# Fitting an antibody to a helix of lysines and tyrosines

A surface that mixes lysines with tyrosines poses an awkward chemical problem. Both side chains are largely greasy but end in a group that likes water, so a binder has to cover the carbon without stranding a charge or a hydroxyl. Here that surface belongs to a phage-type transcriptional regulator from Clostridioides, and the binder is an antibody Fv.

The target sequence, possibly one domain of the protein: MFKNNLKYYRKCKGMTQIQLARKAGITNDYISQIERGIKNPGLLMAKKISSILEQNIEEVFFIQS

The starting antibody: VH: QVQLVQSGAEVKKPGASVKVSCKASGYTFTKYFIHWVRQAPGQGLEWMGYIYPALGVTKYNEKFKGKATMTSDTSASTAYMELSSLRSDDTAVYYCARDLRGSFTLLYWGQGTTVTVSS VL: DIVMTQSPSTLSASVGDRVTITCKASQSIGEELAWYQQKPGKAPKLLISDASTLQSGVPSRFSGSGSGTEFTLTISSLQPDDFATYFCQQHHEPPYTFGQGTKLEIK

Folding the sequences together gives this model.
């Protein structure tokens, strides 16, 4: 299970999971699973989501503990 | 370093309004949420809402919708909360707090502003 | 709203005691639970985020555990500085509700 900051940066934009899913061309369930750390997006999808949120991919998805 | 300094105590009559300020220093003001939390005398803590100053994005606890208005001035690195139509049960200490990056936990807190509503 | 219920409401203990405070959520919040310490007349201080992550500068005698709906804050050997009120808060979804607090008093 991978930790990420997707929920945090989505909320910075005032977006719902549905709104982000719509912009990224994926399901609401998939956004939810990513936020919960159940699934990881592939590199191209991670880049697309990060671009929508106007954040570096490392800030959103590359959480090293 | 990181510091949140709030405006001073206020004594108001019922029906008035009050605007509490929260001046931030020691970090990039626009990169974090500012949250507002109240504590009535002898009571616990209540989350009121947040603002994200970069975009003006707000979220209110439904309990305080219509009572509280959260704004910010990025040029002054200051967040504001206005309480309208004050009642005696609005008497409380009001805190601003900055979250921890990547989560909505409250890492840095202002000193609190006491608002007293009495006739 | 997610209701956070702390127990006990008041706890009397002596210096050197091991104390445990519990916090229950009305629905699963994963590990998105924070603990705060508050002394009279002061703002709350963040002790623990994400159920178990100790904040910088917080003494190692403080620890947190739990996931889902049940969480604990433990002080392994109580010190005079630890007499305060403790709050849990869920940071899973707004409104980010607090527990009602646990007052830790000297016996």
């Amino acid at each position: 299970m991978f930790k990420n900051n997707l929920k945090y940066y989505r909320k910075c934009k005032g977006m719902t999971q549905i709104q982000l899913a719509r912009k990224a061309g994926i399901t609401n369930d998939y956004i939810s699973q990513i936020e919960r750390g159940i699934k990881n997006p592939g590199l191209l999808m991670a880049k697309k989501i990060s671009s929508i949120l106007e954040q570096n991919i490392e800030e959103v998805f590359f959480i090293q503990s | 370093q990181v510091q949140l300094v709030q405006s001073g105590a206020e004594v108001k009559k019922p029906g008035a309004s009050v605007k509490v300020s929260c001046k931030a220093s020691g970090y990039t003001f626009t990169k974090y949420f500012i949250h507002w939390v109240r504590q009535a005398p002898g009571q616990g803590l209540e989350w009121m809402g947040y603002i994200y100053p970069a975009l003006g994005v707000t979220k209110y606890n439904e309990k305080f919708k219509g009572k509280a208005t959260m704004t910010s001035d990025t040029s002054a690195s200051t967040a504001y909360m206005e309480l309208s139509s004050l009642r005696s049960d609005d008497t409380a200490v009001y805190y601003c707090a900055r979250d921890l990056r990547g989560s909505f936990t409250l890492l840095y807190w202002g000193q609190g502003t006491t608002v007293t509503v009495s006739s | 709203d997610i209701v956070m219920t702390q127990s006990p409401s008041t706890l009397s203990a002596s210096v050197g005691d091991r104390v445990t405070i519990t916090c229950k959520a009305s629905q699963s919040i994963g590990e998105e639970l924070a603990w705060y310490q508050q002394k009279p007349g002061k703002a709350p201080k963040l002790l623990i985020s994400d159920a178990s992550t100790l904040q910088s500068g917080v003494p190692s005698r403080f620890s947190g555990s739990g996931s889902g709906t049940e969480f604990t804050l433990t002080i392994s050997s109580l010190q005079p500085d630890d007499f305060a009120t403790y709050f849990c808060q869920q940071h899973h979804e707004p409104p980010y509700t607090f527990g009602q607090g646990t007052k830790l008093e000297i016996k």

None of these antibodies has been made or tested, and every structure and binding effect is a prediction. Antibody residues are labelled heavy or light and numbered sequentially along each chain; all others belong to the target. Each mutant is built on, and compared with, the best design so far, called the template.

## The heavy chain around target Tyr8

At the start, heavy Phe33, Asp99 and Phe104 gather around target Tyr8, with heavy Arg101 reaching neighbouring Tyr9. The light chain meets target Lys7.

What does heavy Phe33→Gln do in CDR-H1?

Result: The mutant is expected to be a much weaker binder. Heavy Phe33 rests against target Tyr8, Lys11 and Cys12, whereas the glutamine version cannot be placed reliably. A flexible, polar amide is probably a poor substitute for a flat hydrophobic ring here.

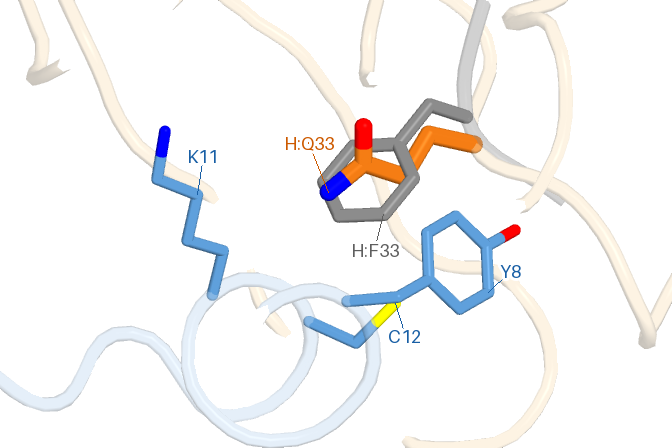
Heavy Phe33→Gln beside target Tyr8, Lys11 and Cys12, with the old side chain gray, the new one orange and target residues blue. Here and below, any dashes link polar atoms that lie close in one sampled model; the discussion ignores those that don't recur across predictions.

How does heavy Arg101→Tyr + heavy Gly102→Asn fare in CDR-H3?

Result: The pair is predicted to diminish binding sharply. In the template, the arginine hydrogen-bonds to target Tyr9 and forms a salt bridge with Glu59, while the glycine grazes Asn5 and Tyr8. The mutant has no dependable pose. Losing the charge may matter, but the two mutations cannot be judged separately.

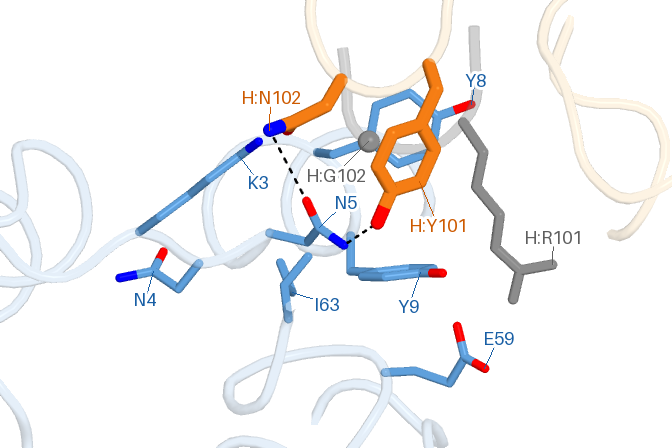
Heavy Arg101→Tyr + heavy Gly102→Asn, with target residues including Asn5, Tyr8, Tyr9 and Glu59.

What about a ring one position along, with heavy Ser103→Phe?

Result: A weaker binder is expected. The serine only brushes target Tyr8, and with phenylalanine the docking becomes uncertain. The larger side chain may crowd the interface or reshape the loop.

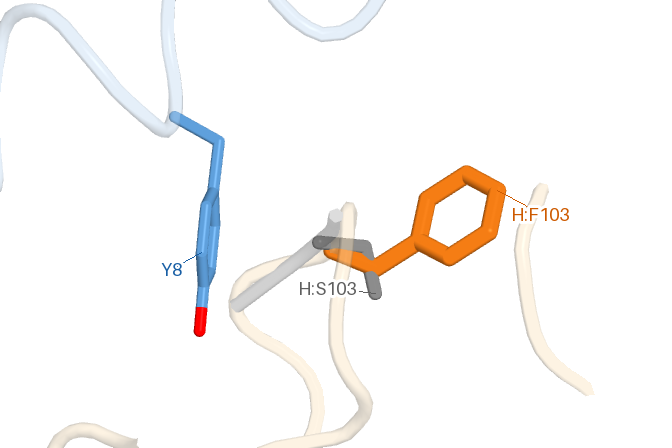
Heavy Ser103→Phe next to target Tyr8.

What happens with heavy Arg101→Ala alone?

Result: This mutation is predicted to diminish binding. The hydrogen bond to target Tyr9 and the salt bridge to Glu59 give way to a faint touch on Tyr8. That suggests the arginine's reach and charged tip contribute in their own right.

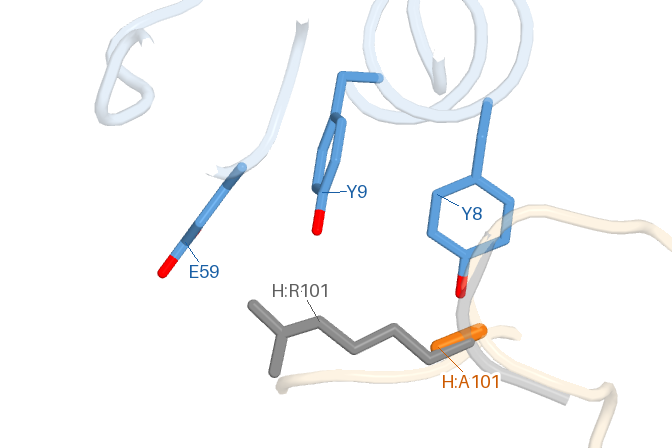
Heavy Arg101→Ala with target Tyr8, Tyr9 and Glu59.

How does the site respond to one added hydroxyl, in heavy Phe33→Tyr?

Result: The mutant is expected to be a far weaker binder. No trustworthy pose replaces the phenylalanine's fit against target Tyr8, Lys11 and Cys12. Taken with the glutamine mutant, this suggests a snug, nonpolar spot where being aromatic is not enough.

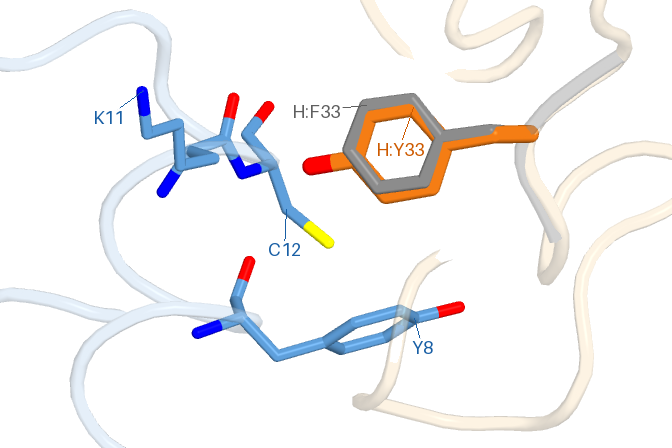
Heavy Phe33→Tyr, laid onto the template's pose, with target Tyr8, Lys11 and Cys12.

## The two ends of the target helix

What does heavy Leu55→Asn change in CDR-H2?

Result: It is predicted to boost binding, and the mutant becomes the template. Leucine lies against target Lys13, while asparagine instead hydrogen-bonds to the backbone of Cys12. Backbone groups at the end of a helix often lack partners, which may be why a small amide suits this position.

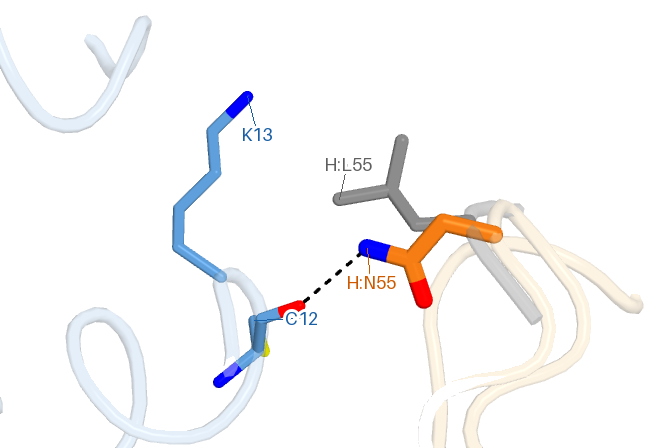
Heavy Leu55→Asn beside target Cys12 and Lys13.

Back in CDR-H3, what follows from heavy Gly102→Pro?

Result: This mutant is expected to be a stronger binder, and the proline is carried forward. Where glycine hardly meets target Asn5 and Tyr8, the proline ring settles against both, and against Tyr9. Proline also restricts the backbone, so it may reduce the cost of ordering the loop.

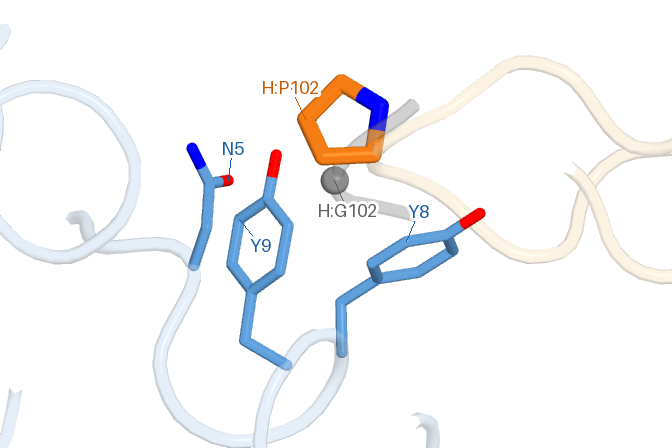
Heavy Gly102→Pro with target Asn5, Tyr8 and Tyr9.

## The rim of the interface

Does heavy Lys31→Val make a difference in CDR-H1?

Result: The change is predicted to diminish binding. Neither side chain keeps a steady contact with the target, so the contacts do not explain the outcome.

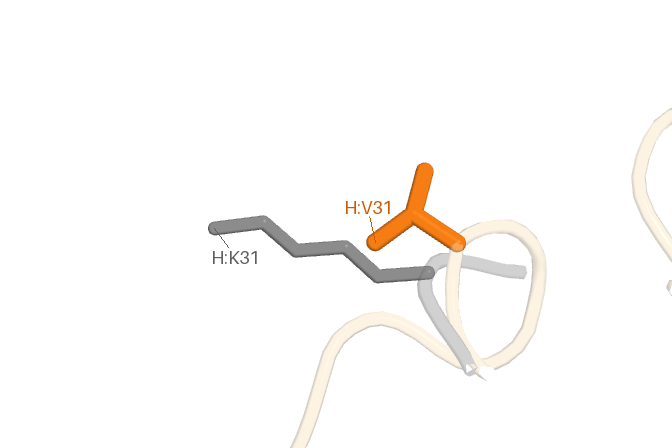
Heavy Lys31→Val, with no target residue close enough to draw.

And what of light Glu93→Ala, in CDR-L3?

Result: The alanine version is expected to be a weaker binder. Again, neither residue consistently touches the target. Removing a negative charge near a lysine-rich surface could reduce longer-range attraction, though this is only an inference.

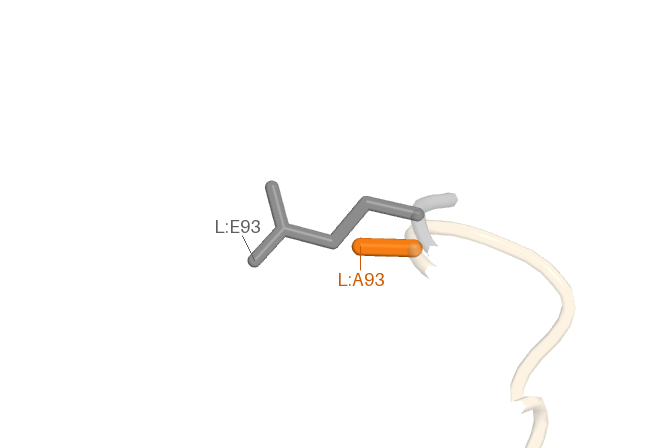
Light Glu93→Ala, with no target residue within drawing distance.

## Along heavy CDR-H3

How does an acidic side chain fare, in heavy Pro102→Glu?

Result: It is predicted to diminish binding greatly. Proline's fit against target Asn5, Tyr8 and Tyr9 is replaced by glancing contacts with Lys3, Asn5 and Ile63. Heavy Arg101 gains a hydrogen bond to target Tyr9, and light Asp50 a salt bridge with target Lys3, but these apparently cannot make up for the lost packing.

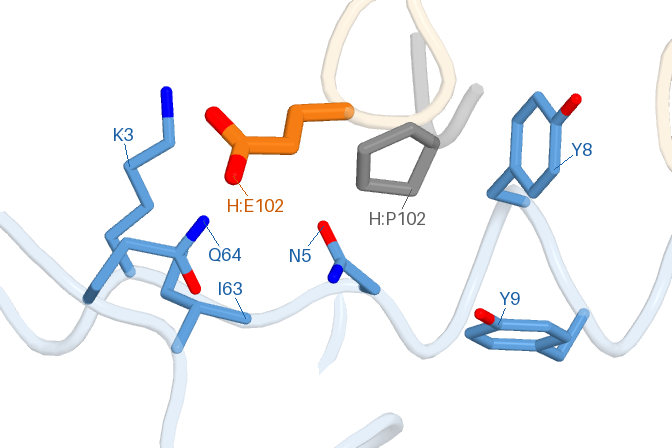
Heavy Pro102→Glu among target residues including Lys3, Asn5, Tyr8, Tyr9 and Ile63.

What comes of heavy Thr105→Ala?

Result: A stronger binder is expected, and this becomes the template. Neither residue has a lasting contact with the target, but light Glu93 now forms a salt bridge with target Lys11. The smaller side chain may let the neighbouring loops settle differently, an indirect effect that the contacts cannot confirm.

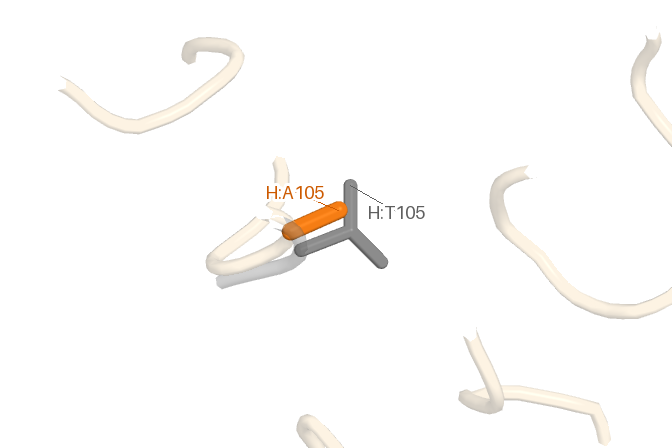
Heavy Thr105→Ala, with no target residue near enough to show.

What does a branched hydrocarbon do, in heavy Arg101→Ile?

Result: The mutation is predicted to diminish binding. In this template, the arginine lies against target Tyr8 and Tyr9, hydrogen-bonds to Gln55 and pairs with Glu59. Isoleucine keeps only the tyrosine contacts. Elsewhere, heavy Pro102 loses its packing against target Tyr8, light His92 a hydrogen bond to target Lys7, and light Glu93 its bridge to target Lys11. As with alanine, the missing polar tip is a plausible cause.

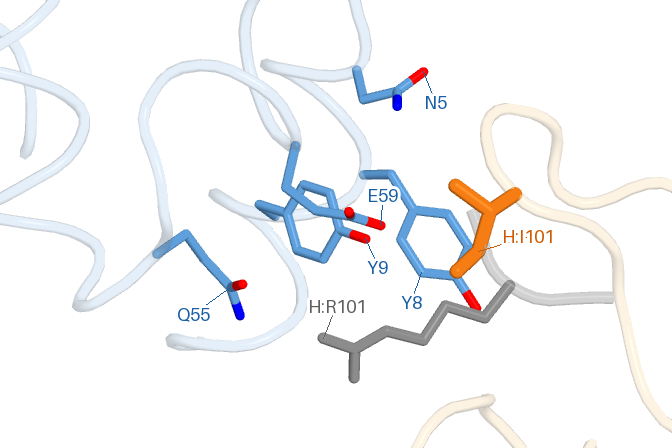
Heavy Arg101→Ile with target Asn5, Tyr8, Tyr9, Gln55 and Glu59.

## Target Lys7, Lys11 and the neighbouring tyrosines

How does light His91→Tyr + light Pro94→Glu play out in CDR-L3?

Result: Together they are predicted to boost binding, and both join the template. The proline only skims target Lys11, whereas the glutamate lies along it and forms a salt bridge. The tyrosine lightly touches target Lys7, where the histidine has no steady contact.

In exchange, light Glu93 loses its bridge to target Lys11 and heavy Arg101 its bridge to target Glu59. Light His92 loses a hydrogen bond to target Lys7, although a backbone bond between them is seen in the new template. The glutamate's fit is an appealing explanation, but neither mutation is tried alone.

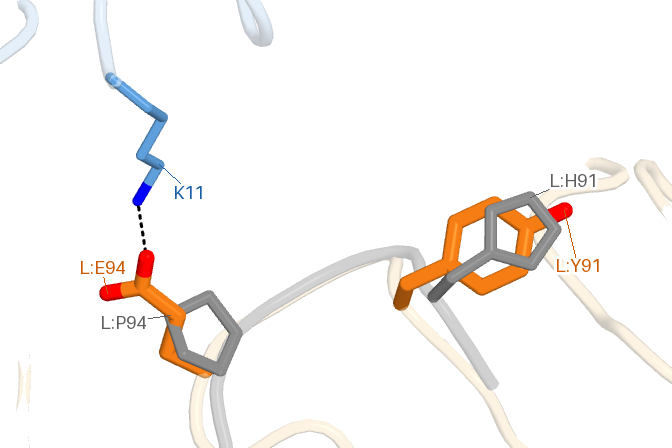
Light His91→Tyr + light Pro94→Glu, with target Lys11.

What is the effect of heavy Pro102→Leu?

Result: The mutant is expected to be a weaker binder. Leucine still sits against target Asn5 but gives up Tyr8 and Tyr9, and heavy Arg101 loses its hydrogen bond to target Gln55. Proline's compact shape or stiff backbone seems to matter more than hydrophobicity alone.

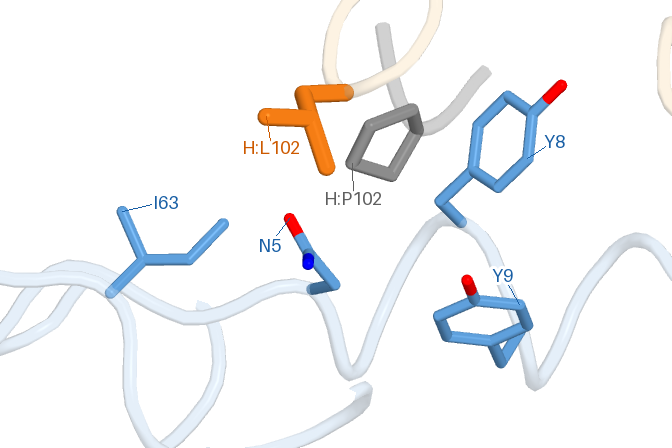
Heavy Pro102→Leu with target Asn5, Tyr8, Tyr9 and Ile63.

Where does light Glu32→Tyr + light Tyr91→Arg lead?

Result: This combination is predicted to diminish binding. The salt bridge from light Glu32, in CDR-L1, to target Lys7 disappears, and the new tyrosine just reaches target Glu35. The arginine, like the residue it replaces, only grazes Lys7. Heavy Phe104 gains packing against that lysine, while heavy Arg101 loses its bond to target Gln55. Removing an acid and adding a base beside a lysine is probably unfavorable, but each mutation's share is unknown.

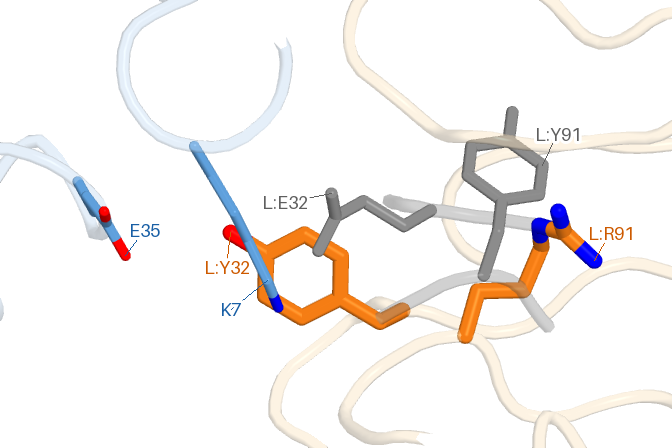
Light Glu32→Tyr + light Tyr91→Arg, with target Lys7 and Glu35.

How does a small amide compare, in heavy Pro102→Asn?

Result: A weaker binder is expected. Asparagine makes only marginal contact with target Asn5 and Tyr8, the packing against Tyr9 is gone, and heavy Arg101 again lets go of target Gln55. Like glycine, glutamate and leucine, it appears unable to reproduce the fit of the proline ring.

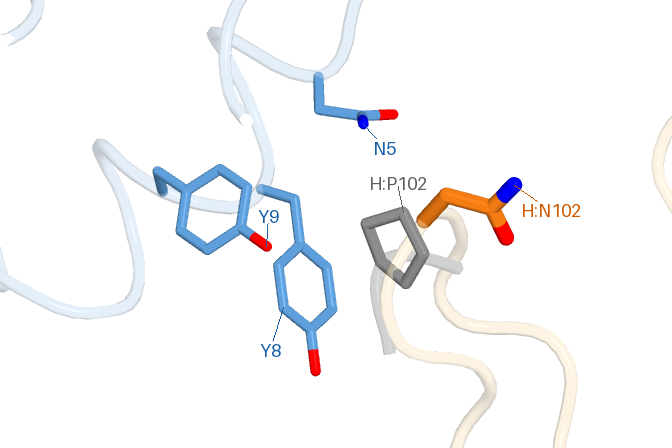
Heavy Pro102→Asn beside target Asn5, Tyr8 and Tyr9.

What happens with light His92→Ser + light Glu94→Thr?

Result: Predicted binding is about the same, and the template stays. Serine keeps the backbone hydrogen bond to target Lys7, which may need no particular side chain. Threonine loses the salt bridge to target Lys11 and scarcely touches it. Unless the two mutations offset each other, that bridge matters less than its appearance suggests.

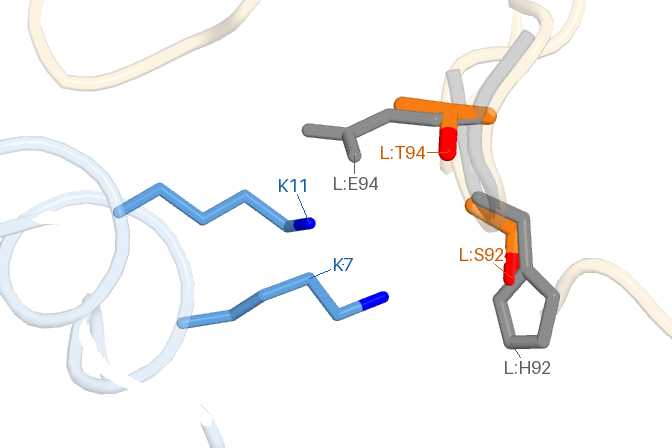
Light His92→Ser + light Glu94→Thr, with target Lys7 and Lys11.

What does removing a ring do, in heavy Phe104→Ala?

Result: Binding is expected to be essentially unchanged, so the template keeps its phenylalanine. The ring rests on target Tyr8 and Lys11, while alanine merely brushes Tyr8. The contacts do not explain why this loss is tolerated, a reminder that a visible contact need not be an important one.

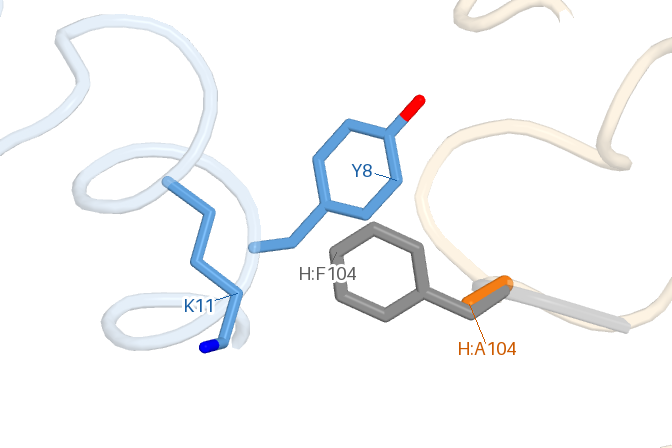
Heavy Phe104→Ala with target Tyr8 and Lys11.

## The whole interface

The best design overall carries heavy Leu55→Asn + heavy Gly102→Pro + heavy Thr105→Ala + light His91→Tyr + light Pro94→Glu. It is expected to be a much stronger binder than the starting antibody, and its interface is modelled with confidence.

Its sequence: VH: QVQLVQSGAEVKKPGASVKVSCKASGYTFTKYFIHWVRQAPGQGLEWMGYIYPANGVTKYNEKFKGKATMTSDTSASTAYMELSSLRSDDTAVYYCARDLRPSFALLYWGQGTTVTVSS VL: DIVMTQSPSTLSASVGDRVTITCKASQSIGEELAWYQQKPGKAPKLLISDASTLQSGVPSRFSGSGSGTEFTLTISSLQPDDFATYFCQQYHEEPYTFGQGTKLEIK

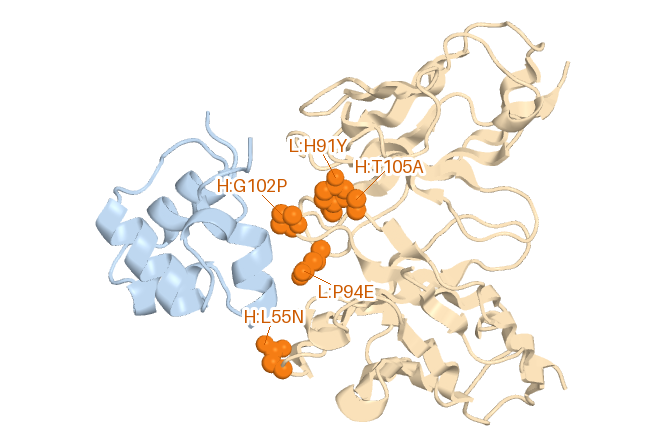
The final complex, with the target pale blue, the antibody pale orange and side chains that differ from the start as orange spheres.

The predictions favor a close fit around target Tyr8 and Tyr9. That means phenylalanine at heavy 33, proline at heavy 102, and arginine at heavy 101, whose long side chain combines packing with a polar tip. At the end of the helix, they favor asparagine at heavy 55 to meet the backbone of target Cys12. Heavy Asp99, Tyr52 and Val57 contact target Tyr8, Cys12 and Gly14 respectively, but no mutant probes their importance.

Facing target Lys7 and Lys11, the predictions lean toward an acidic light chain, with glutamate at light 32, 93 and 94. Only light 93 is examined alone, and the case for light 94 is mixed. Alanine is preferred to threonine at heavy 105, while heavy 104 and perhaps light 92 leave room for smaller residues.

The changes to avoid, according to these predictions, are a polar group at heavy 33, even one hydroxyl; replacing heavy Arg101 or Pro102; a bulky ring at heavy 103; valine at heavy 31; and a more positive light chain beside the target's lysines.